# Antibody substitutions against a polymer-forming cytoskeletal protein

A lysine on a helix of the target stood out in this site: two acidic side chains, a valine and the backbone of the starting antibody all converged on it. The target was a polymer-forming cytoskeletal protein from Verrucomicrobiota, possibly a single domain of it, and the binder was an antibody Fv.

Target sequence: MKSAEKMCLMPGCELRGEIFAKEDGWVGGRFFGTMVVSGRLVLSRSAEVQGILVAGSMDVELGARVQGMCFIGPQGITEWKRYRETRSSE

Starting design: VH: QVQLVESGGGVVQPGRSLRLSCAASGFDLDYADMHWIRQSPGKGLEWVAIIEAVGDDIYYADSVKGRFTISRDNSKNTLYLQMNSLRAEDTAVYYCAKSRLGLLDPGYGMNVWGQGTTVTVSS VL: DIQMTQSPSTLSTSVGDRVTITCRASQSVYKLLAWYQQKPGKAPKLLIYKASTLESGVPSRFSGSGSGTEFTLTISSLQPDDFATYYCQQSRNLYTFGQGTKLEIK

A model of the two together, with the target as the first chain:
């Protein structure tokens, strides 16, 4: 798992796995997995995301592609933790 | 290089307060789930409290809820346990511990422990 | 609350023996179980997490298995350094430790 204050995934880069950013995040590349951003997450026009996105707020530019689940807003992390717990069966 | 060092233990009378500190080095407290655990001859190992890295959510064991407060000061990279209304049953060695973050599940165990600090509550 | 019960409470054994320690949960904890070793005067040391994953730096003679309510810690060939007390700990619903298993020299 990767963690940082802020996160930036540049166009042309691909990342798979789990990311936690304490502040904000910006996505221009391809991401597969779970991304948790405590602050604001921006998905730029070139972004491709599959999986779970968790953020305090999210801005999606025209052209960004998102497939999966989003838990966004002041209660986003709380809602995601609840979802994660109901999925813990194995 | 990763290390936790507890301090602040001592002998106190029932009903008094005590604050434990846990100084962290080699990692940032904000990126770990941080715990307090205590151990006594009568009750063995007992988990006391956690503050989670993601969301700063806090949980307590029922035995201490309402009396103990876990907190951290990121500028000092230090974890605290404020213990109020102490009782004889709170007598124990207190450890702080960290676990790795698991976004998919919280099952990584407590991989770094301090050396412990002793709290004795007696008349 | 999820109760964790270890057996045996004490085990007398000899260097070279295969040792098995059992941990039972009062309800399913899936694979959210860790094992710790503790020597007198020292903090517990993590051996295994997620029931069967060996912590870095722990000798390969240690192994864990199980899921749900029944778990085992196995030491394949006991070494002198392995005489200690062993604890299981669930993390499905907050955190609960077993009462411990003391491994003594025979």
């Amino acid at each position: 798992m990767k963690s940082a204050e802020k996160m930036c995934l540049m166009p042309g880069c691909e990342l798979r796995g789990e990311i936690f950013a304490k502040e904000d995040g910006w996505v221009g590349g391809r991401f597969f997995g779970t991304m948790v951003v405590s602050g604001r997450l921006v998905l730029s026009r070139s972004a491709e995301v599959q999986g779970i996105l968790v953020a305090g707020s999210m801005d999606v530019e025209l052209g960004a592609r998102v497939q999966g689940m989003c838990f966004i807003g002041p209660q986003g992390i709380t809602e995601w933790k609840r979802y994660r717990e109901t999925r813990s069966s194995e | 290089q990763v290390q936790l060092v507890e301090s602040g233990g001592g002998v106190v009378q029932p009903g008094r307060s005590l604050r434990l500190s846990c100084a962290a080095s080699g990692f940032d407290l904000d990126y770990a789930d941080m715990h307090w655990i205590r151990q006594s001859p009568g009750k063995g190992l007992e988990w006391v409290a956690i503050i989670e890295a993601v969301g700063d959510d806090i949980y307590y064991a029922d035995s201490v809820k309402g009396r103990f407060t876990i907190s951290r000061d990121n500028s000092k990279n230090t974890l605290y346990l404020q213990m109020n209304s102490l009782r004889a049953e709170d007598t124990a060695v207190y450890y702080c511990a960290k676990s790795r973050l698991g976004l998919l599940d919280p099952g990584y165990g407590m991989n770094v422990w301090g050396q412990g600090t002793t709290v004795t509550v007696s008349s | 609350d999820i109760q964790m019960t270890q057996s045996p409470s004490t085990l007398s054994t000899s260097v070279g023996d295969r040792v098995t320690i059992t941990c039972r949960a009062s309800q399913s904890v899936y694979k959210l179980l860790a094992w710790y070793q503790q020597k007198p005067g020292k903090a517990p040391k993590l051996l295994i997490y997620k029931a069967s994953t060996l912590e870095s730096g722990v000798p390969s003679r240690f192994s864990g298995s199980g899921s749900g309510t029944e778990f085992t810690l196995t030491i394949s060939s006991l070494q002198p350094d392995d005489f200690a007390t062993y604890y299981c700990q669930q993390s499905r619903n907050l955190y609960t430790f077993g009462q411990g298993t003391k491994l003594e020299i025979k």

All structures and outcomes here were computed with a structural model, so they are plausible but unmeasured. Numbering is sequential along each chain, not by an antibody scheme. Each design was made from the best one so far, its parent, and compared with it.

## Heavy-chain V54L

Heavy-chain Val54, in CDR-H2, rested against target Phe20, Ile77 and that central lysine, Lys81. For binding to the target, V54L was predicted to be neutral, and the parent was kept. Leucine retained Phe20 and Lys81 but lost Ile77. New heavy-chain bonds to target Lys22 may have offset contacts lost near the target's N-terminus.

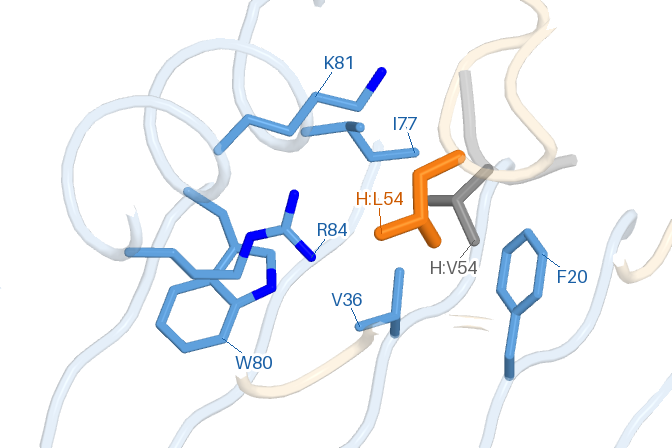
Heavy-chain V54L, with the old side chain gray, the new one orange, and target residues including Phe20, Ile77 and Lys81 blue. Each close-up shows one of several predicted models, with close polar atoms joined by dashes; some don't hold up in repeat predictions, and the text doesn't count them.

## Heavy-chain L104F + light-chain Y30V

Heavy-chain Leu104, in CDR-H3, touched target Glu18, while light-chain Tyr30, in CDR-L1, met target Ser88 and Ser89. For this variant, predicted affinity stayed about level, and neither substitution was kept. Phenylalanine reached a largely hydrophobic target patch of Met1, Ile19, Thr34, Val36 and Trp80, whereas valine made no lasting contact. A gain and a loss may have cancelled.

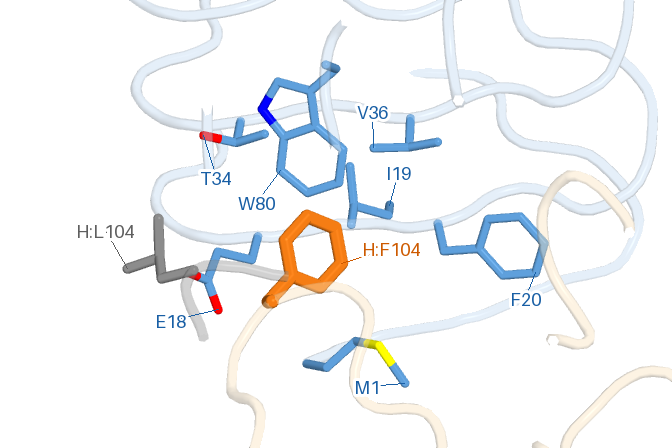
Heavy-chain L104F beside target Met1, Glu18, Val36 and Trp80.

## Heavy-chain V54I + light-chain Y30H

Heavy-chain Val54 lay against target Phe20, Ile77 and Lys81, and light-chain Tyr30 hydrogen-bonded to the backbone of target Ser88. The variant was predicted to bind more strongly and became the parent. Isoleucine kept Phe20 and Ile77 and reached target Trp80, while histidine touched only target Ser89. Fuller hydrophobic packing was a plausible cause, although neither substitution was tested alone.

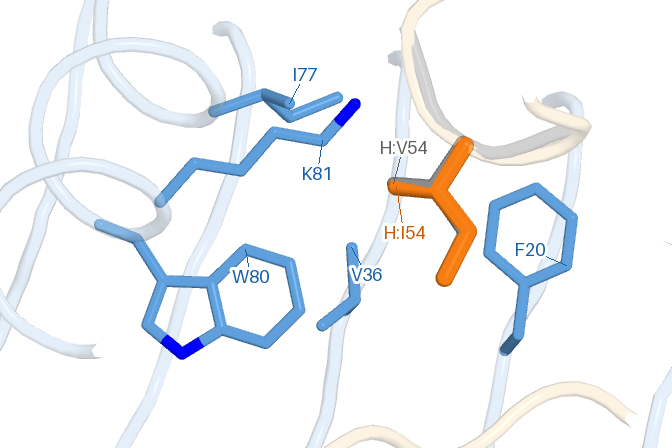
Heavy-chain V54I among target Phe20, Ile77, Trp80 and Lys81.

## Heavy-chain Y31T + G55A

Heavy-chain Tyr31, in CDR-H1, contacted target Ser3, Ala4, Phe20 and Lys22 and hydrogen-bonded to Ala4 and Glu5. Heavy-chain Gly55, in CDR-H2, grazed target Ile77 and Lys81. With both substitutions, the antibody was expected to bind far more loosely. The model could not place it reliably. Threonine may have been too short, or alanine may have strained a loop that needed glycine.

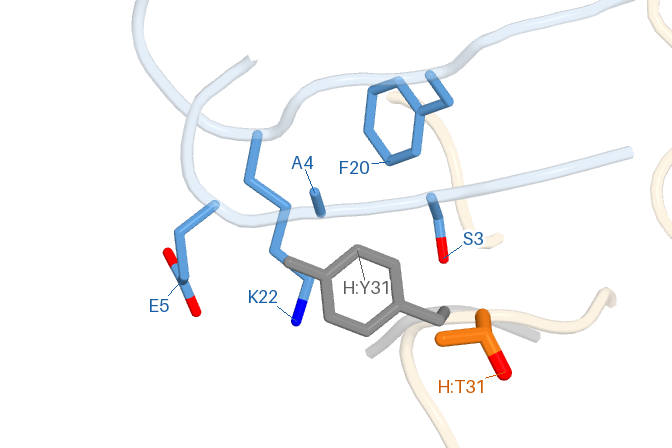
Heavy-chain Y31T near target Ser3, Ala4, Glu5 and Lys22.

## Heavy-chain Y31W + light-chain H30R

Heavy-chain Tyr31 held the target's N-terminal segment, and light-chain His30 touched target Ser89. Once tryptophan and arginine were introduced, the modelled interaction weakened sharply. No dependable binding geometry emerged, so contacts could not show whether the larger ring or the added charge was responsible.

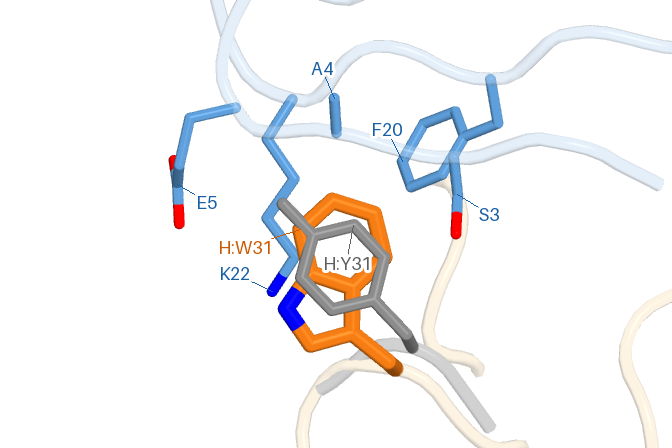
Heavy-chain Y31W with target Ala4, Glu5, Phe20 and Lys22.

## Heavy-chain L104I

In this parent, heavy-chain Leu104 only brushed target Glu18, Thr34 and Arg84. The L104I variant was a stronger predicted binder and was carried forward. Isoleucine settled against Glu18, and the backbones of heavy-chain residues 103 and 104 both hydrogen-bonded to that glutamate. Branching at the beta carbon restricts the backbone, which may have held the loop in a suitable shape.

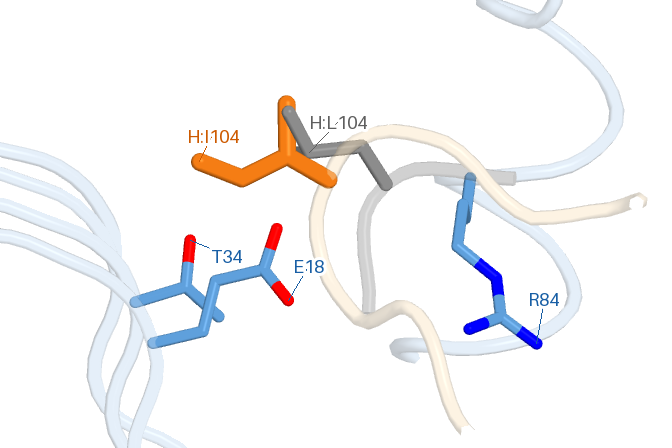
Heavy-chain L104I beside target Glu18, Thr34 and Arg84.

## Heavy-chain G55Q

Heavy-chain Gly55 made only glancing contact with target Ile77 and Lys81. For binding, G55Q was predicted to be highly detrimental, and the complex had no reliable arrangement. Glycine permits backbone angles and close approaches that other residues resist, and the loop probably depended on one of these.

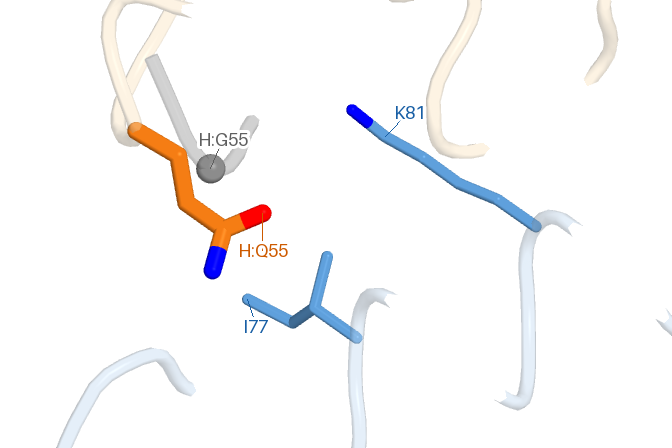
Heavy-chain G55Q near target Ile77 and Lys81.

## Heavy-chain G55N + L101Y

Heavy-chain Gly55 skirted the target helix at Ile77 and Lys81, and heavy-chain Leu101, in CDR-H3, leaned on target Met1. For this variant, computed affinity fell steeply, leaving no trustworthy contacts to inspect. Losing glycine may have been enough, so the effect of tyrosine remained unknown.

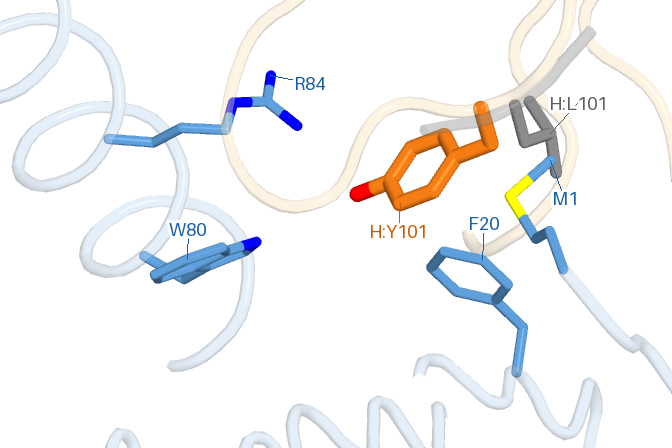
Heavy-chain L101Y with target Met1, Phe20, Trp80 and Arg84.

## Heavy-chain D57G + D105P

Heavy-chain Asp57, in CDR-H2, formed a salt bridge with target Lys81, while heavy-chain Asp105, in CDR-H3, scarcely reached target Glu18. The variant was predicted to bind much less strongly, and its placement was uncertain. Glycine removed a charge partner for the lysine, and proline may have distorted CDR-H3.

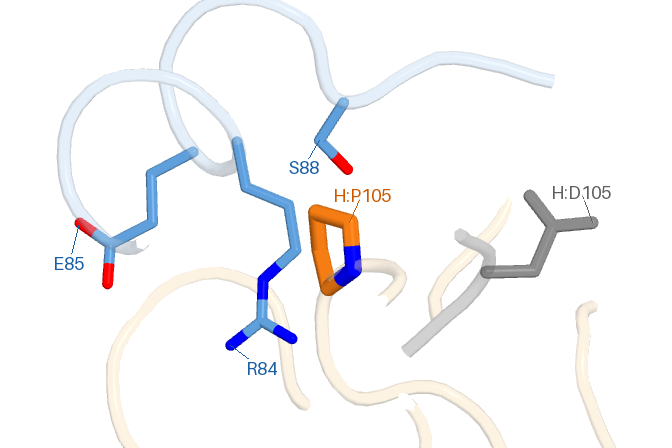
Heavy-chain D105P, with the variant laid onto the parent's pose, near target Arg84, Glu85 and Ser88.

## Heavy-chain D57S

This design changed only heavy-chain Asp57, one of two carboxylates paired with target Lys81. With serine there, the antibody was expected to bind more loosely. A hydrogen bond replaced the salt bridge, and heavy-chain Leu103 lost its backbone bond to target Glu18. A neutral hydroxyl was apparently a poorer partner for the lysine than a negative charge.

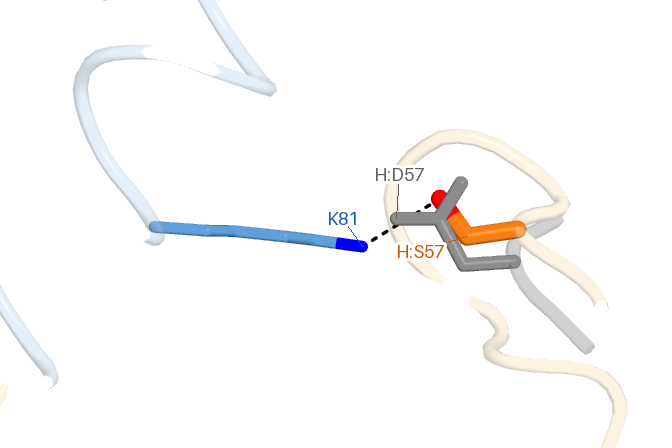
Heavy-chain D57S beside target Lys81.

## Heavy-chain D57S + I104F

Heavy-chain Asp57 paired with target Lys81, and heavy-chain Ile104 held target Glu18 through packing and a backbone bond. Once both were replaced, the modelled interaction weakened greatly. No credible complex formed in the model. The drop exceeded that for D57S alone, suggesting that phenylalanine added a cost.

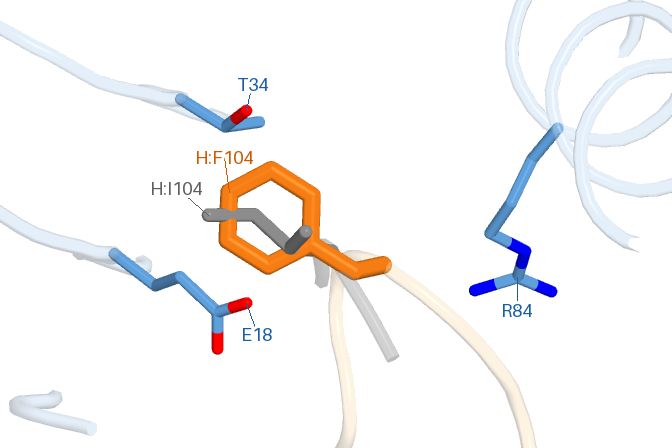
Heavy-chain I104F near target Glu18, Thr34 and Arg84.

## Heavy-chain D30Y + E52D + L103I

Heavy-chain Asp30 (CDR-H1) and Glu52 (CDR-H2) formed salt bridges with target Lys22 and Lys81, respectively. Heavy-chain Leu103 (CDR-H3) occupied the hydrophobic patch around target Ile19, Val36 and Trp80. The variant was a far weaker predicted binder than the parent.

Tyrosine still touched Lys22 but offered no charge, aspartate kept the bridge to Lys81, and isoleucine lost Val36 and the backbone bond to target Glu18. Heavy-chain Tyr31 also slipped off target Phe20. Any of these changes could have contributed.

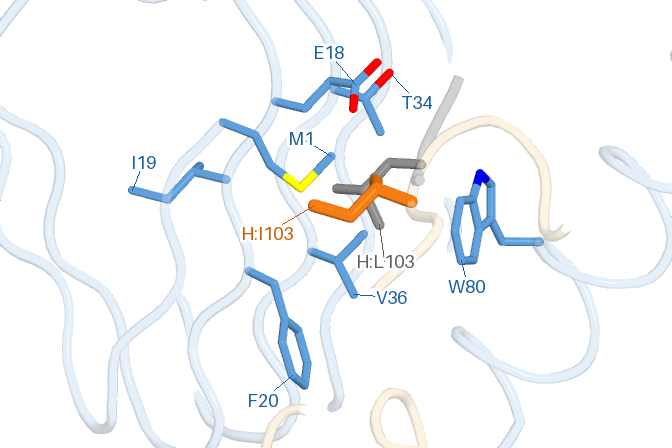
Heavy-chain L103I among target Ile19, Phe20, Val36 and Trp80.

## Heavy-chain Y31H + P106R

Heavy-chain Tyr31 lay between the target's N-terminal segment and its Phe20 and Lys22, and heavy-chain Pro106, in CDR-H3, rested on target Arg84. For binding, the pair was predicted to be beneficial, and both entered the parent.

Histidine hydrogen-bonded to target Ser3 and Glu5, and arginine formed a salt bridge with target Glu85. Heavy-chain Asp30 lost its bridge to target Lys22, but its backbone and that of heavy-chain Ala53 now bonded to that lysine. The new charge pair, the compact polar ring or both may have helped.

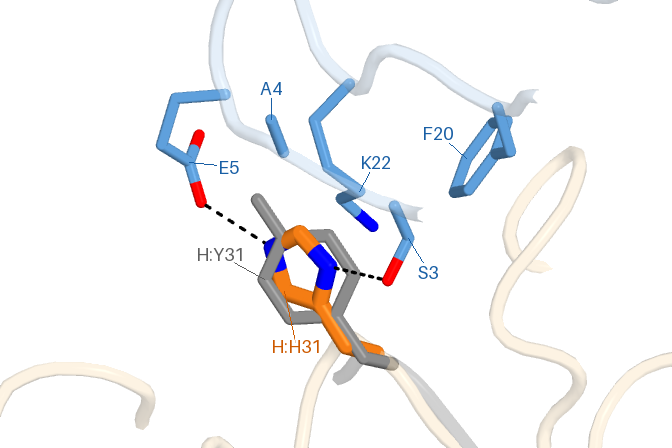
Heavy-chain Y31H with target Ser3, Ala4, Glu5 and Lys22.

## Heavy-chain I104F

Heavy-chain Ile104 sat against target Glu18. For I104F alone, predicted affinity fell far below the parent's. The ring gained no further partners, heavy-chain Leu103 lost its backbone bond to Glu18, and heavy-chain Arg106 came near the like-charged target Arg84. Phenylalanine had been tolerated in place of leucine, alongside light-chain Y30V, so the cost here may have come from giving up beta branching.

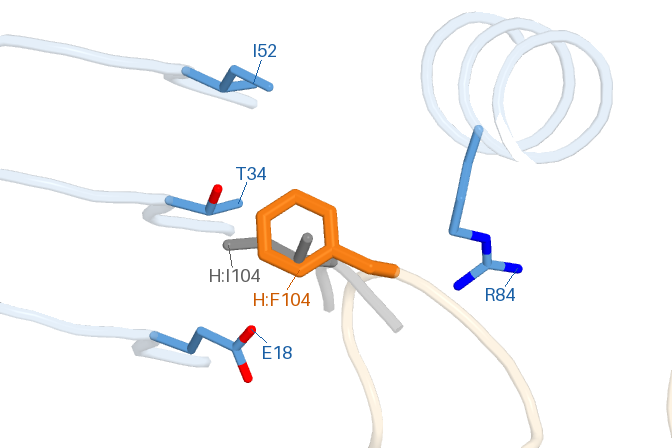
Heavy-chain I104F beside target Glu18, Thr34, Ile52 and Arg84.

## Heavy-chain L103Y

Heavy-chain Leu103 nestled among target Met1, Glu18, Ile19, Thr34, Val36 and Trp80. The L103Y variant was predicted to bind much less strongly. Tyrosine retained only Glu18, and heavy-chain Ile104 lost its own contact with that residue. The longer, polar-tipped ring probably could not fit where leucine had.

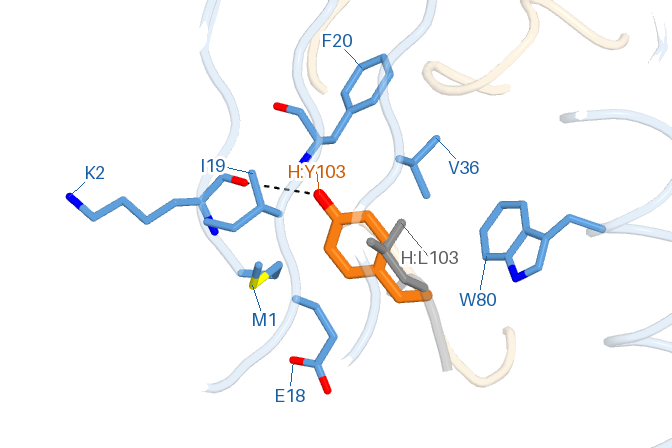
Heavy-chain L103Y with target Met1, Glu18, Ile19 and Trp80.

## Heavy-chain G102P + heavy-chain I104V + light-chain R92P

The backbone of heavy-chain Gly102, in CDR-H3, bonded to target Arg84, and heavy-chain Ile104 touched target Glu18. Light-chain Arg92, in CDR-L3, formed a salt bridge with target Glu85. With all three substitutions, the antibody was expected to bind more tightly, and this design became the parent.

Heavy-chain Pro102 kept the backbone bond and added packing against Arg84, valine retained Glu18, and light-chain Pro92 had no stable contact. Heavy-chain Leu103 gained target Phe20 but lost Thr34 and its bond to Glu18. A stiffer CDR-H3 may have outweighed the losses, although the substitutions were not separated.

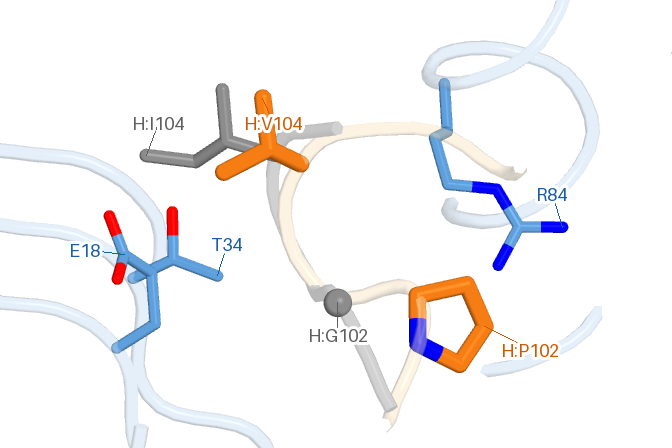
Heavy-chain I104V and G102P near target Glu18, Thr34 and Arg84.

## Heavy-chain V104F + light-chain H30Y

Heavy-chain Val104 contacted target Glu18, and light-chain His30 lay against target Ser88 and Ser89. Once these substitutions were introduced, the modelled interaction weakened markedly. Tyrosine kept both serines, and phenylalanine spread across the hydrophobic patch. However, heavy-chain Leu103 lost target Ile19 and Phe20, and heavy-chain Pro102 no longer pressed on target Arg84. The phenylalanine may have gained its contacts at its neighbours' expense.

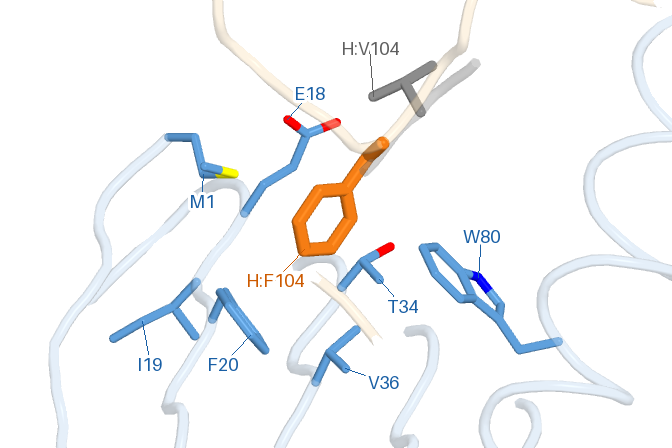
Heavy-chain V104F among target Glu18, Phe20, Val36 and Trp80.

## Heavy-chain I54L + V104L

Heavy-chain Ile54 touched target Phe20, Ile77, Trp80 and Lys81, and heavy-chain Val104 met target Glu18. The variant was a much weaker predicted binder than the parent. Heavy-chain Leu54 packed only against Phe20, and although heavy-chain Leu104 kept Glu18, its neighbour Leu103 lost Trp80. Removing beta branching from both loops may have loosened their fit.

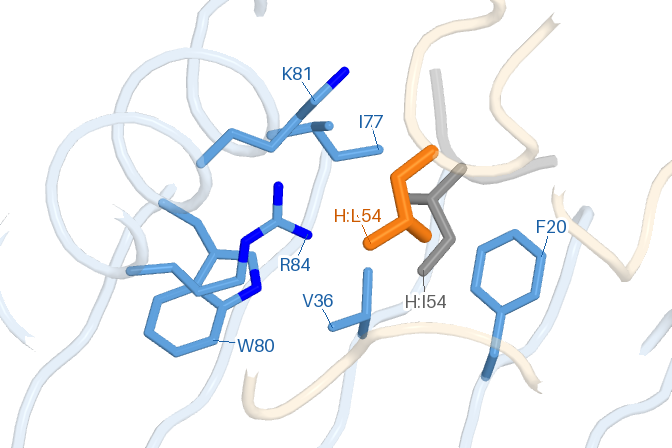
Heavy-chain I54L beside target Phe20, Ile77, Trp80 and Lys81.

## The resulting design and what the target wants

The best design came from heavy-chain G102P + heavy-chain I104V + light-chain R92P. In total it carried heavy-chain Y31H + V54I + G102P + L104V + P106R and light-chain Y30H + R92P. It was predicted to bind far better than the start, with a confidently modelled interface.

Final design: VH: QVQLVESGGGVVQPGRSLRLSCAASGFDLDHADMHWIRQSPGKGLEWVAIIEAIGDDIYYADSVKGRFTISRDNSKNTLYLQMNSLRAEDTAVYYCAKSRLPLVDRGYGMNVWGQGTTVTVSS VL: DIQMTQSPSTLSTSVGDRVTITCRASQSVHKLLAWYQQKPGKAPKLLIYKASTLESGVPSRFSGSGSGTEFTLTISSLQPDDFATYYCQQSPNLYTFGQGTKLEIK

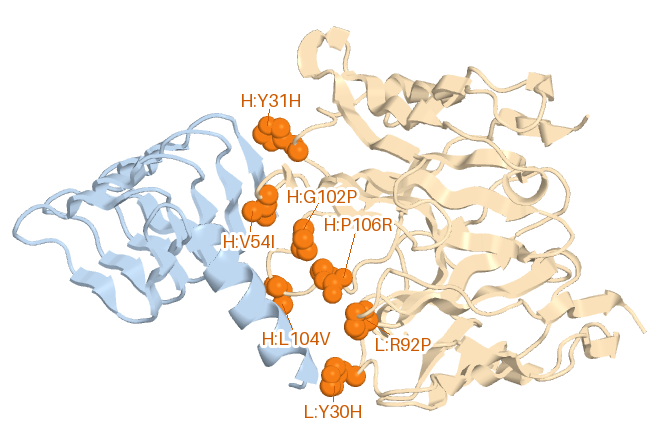
The whole final complex, with the target pale blue, the binder pale orange, and side chains that differ from the start as orange spheres.

The predictions favored aliphatic side chains around target Phe20 and Trp80, with leucine at heavy-chain 103 and isoleucine at heavy-chain 54. Beside target Glu18, they favored beta-branched isoleucine or valine at heavy-chain 104. Target Lys81 was best served by acidic residues at heavy-chain 52 and 57, with direct evidence for 57, and by keeping glycine at heavy-chain 55.

Heavy-chain His31 facing target Ser3 and Glu5, heavy-chain Pro102 against target Arg84, and heavy-chain Arg106 paired with target Glu85 were supported only in combinations, as were light-chain His30 and Pro92.

On the heavy chain, the predictions argued against adding a side chain at 55, removing the charge at 57, placing tyrosine at 103, or trading a beta-branched residue at 104 for phenylalanine. Threonine or tryptophan at 31, and leucines at both 54 and 104 in the final background, also fared poorly in combined changes. A larger side chain that touched more of the target brought no predicted gain when it cost its neighbours their contacts.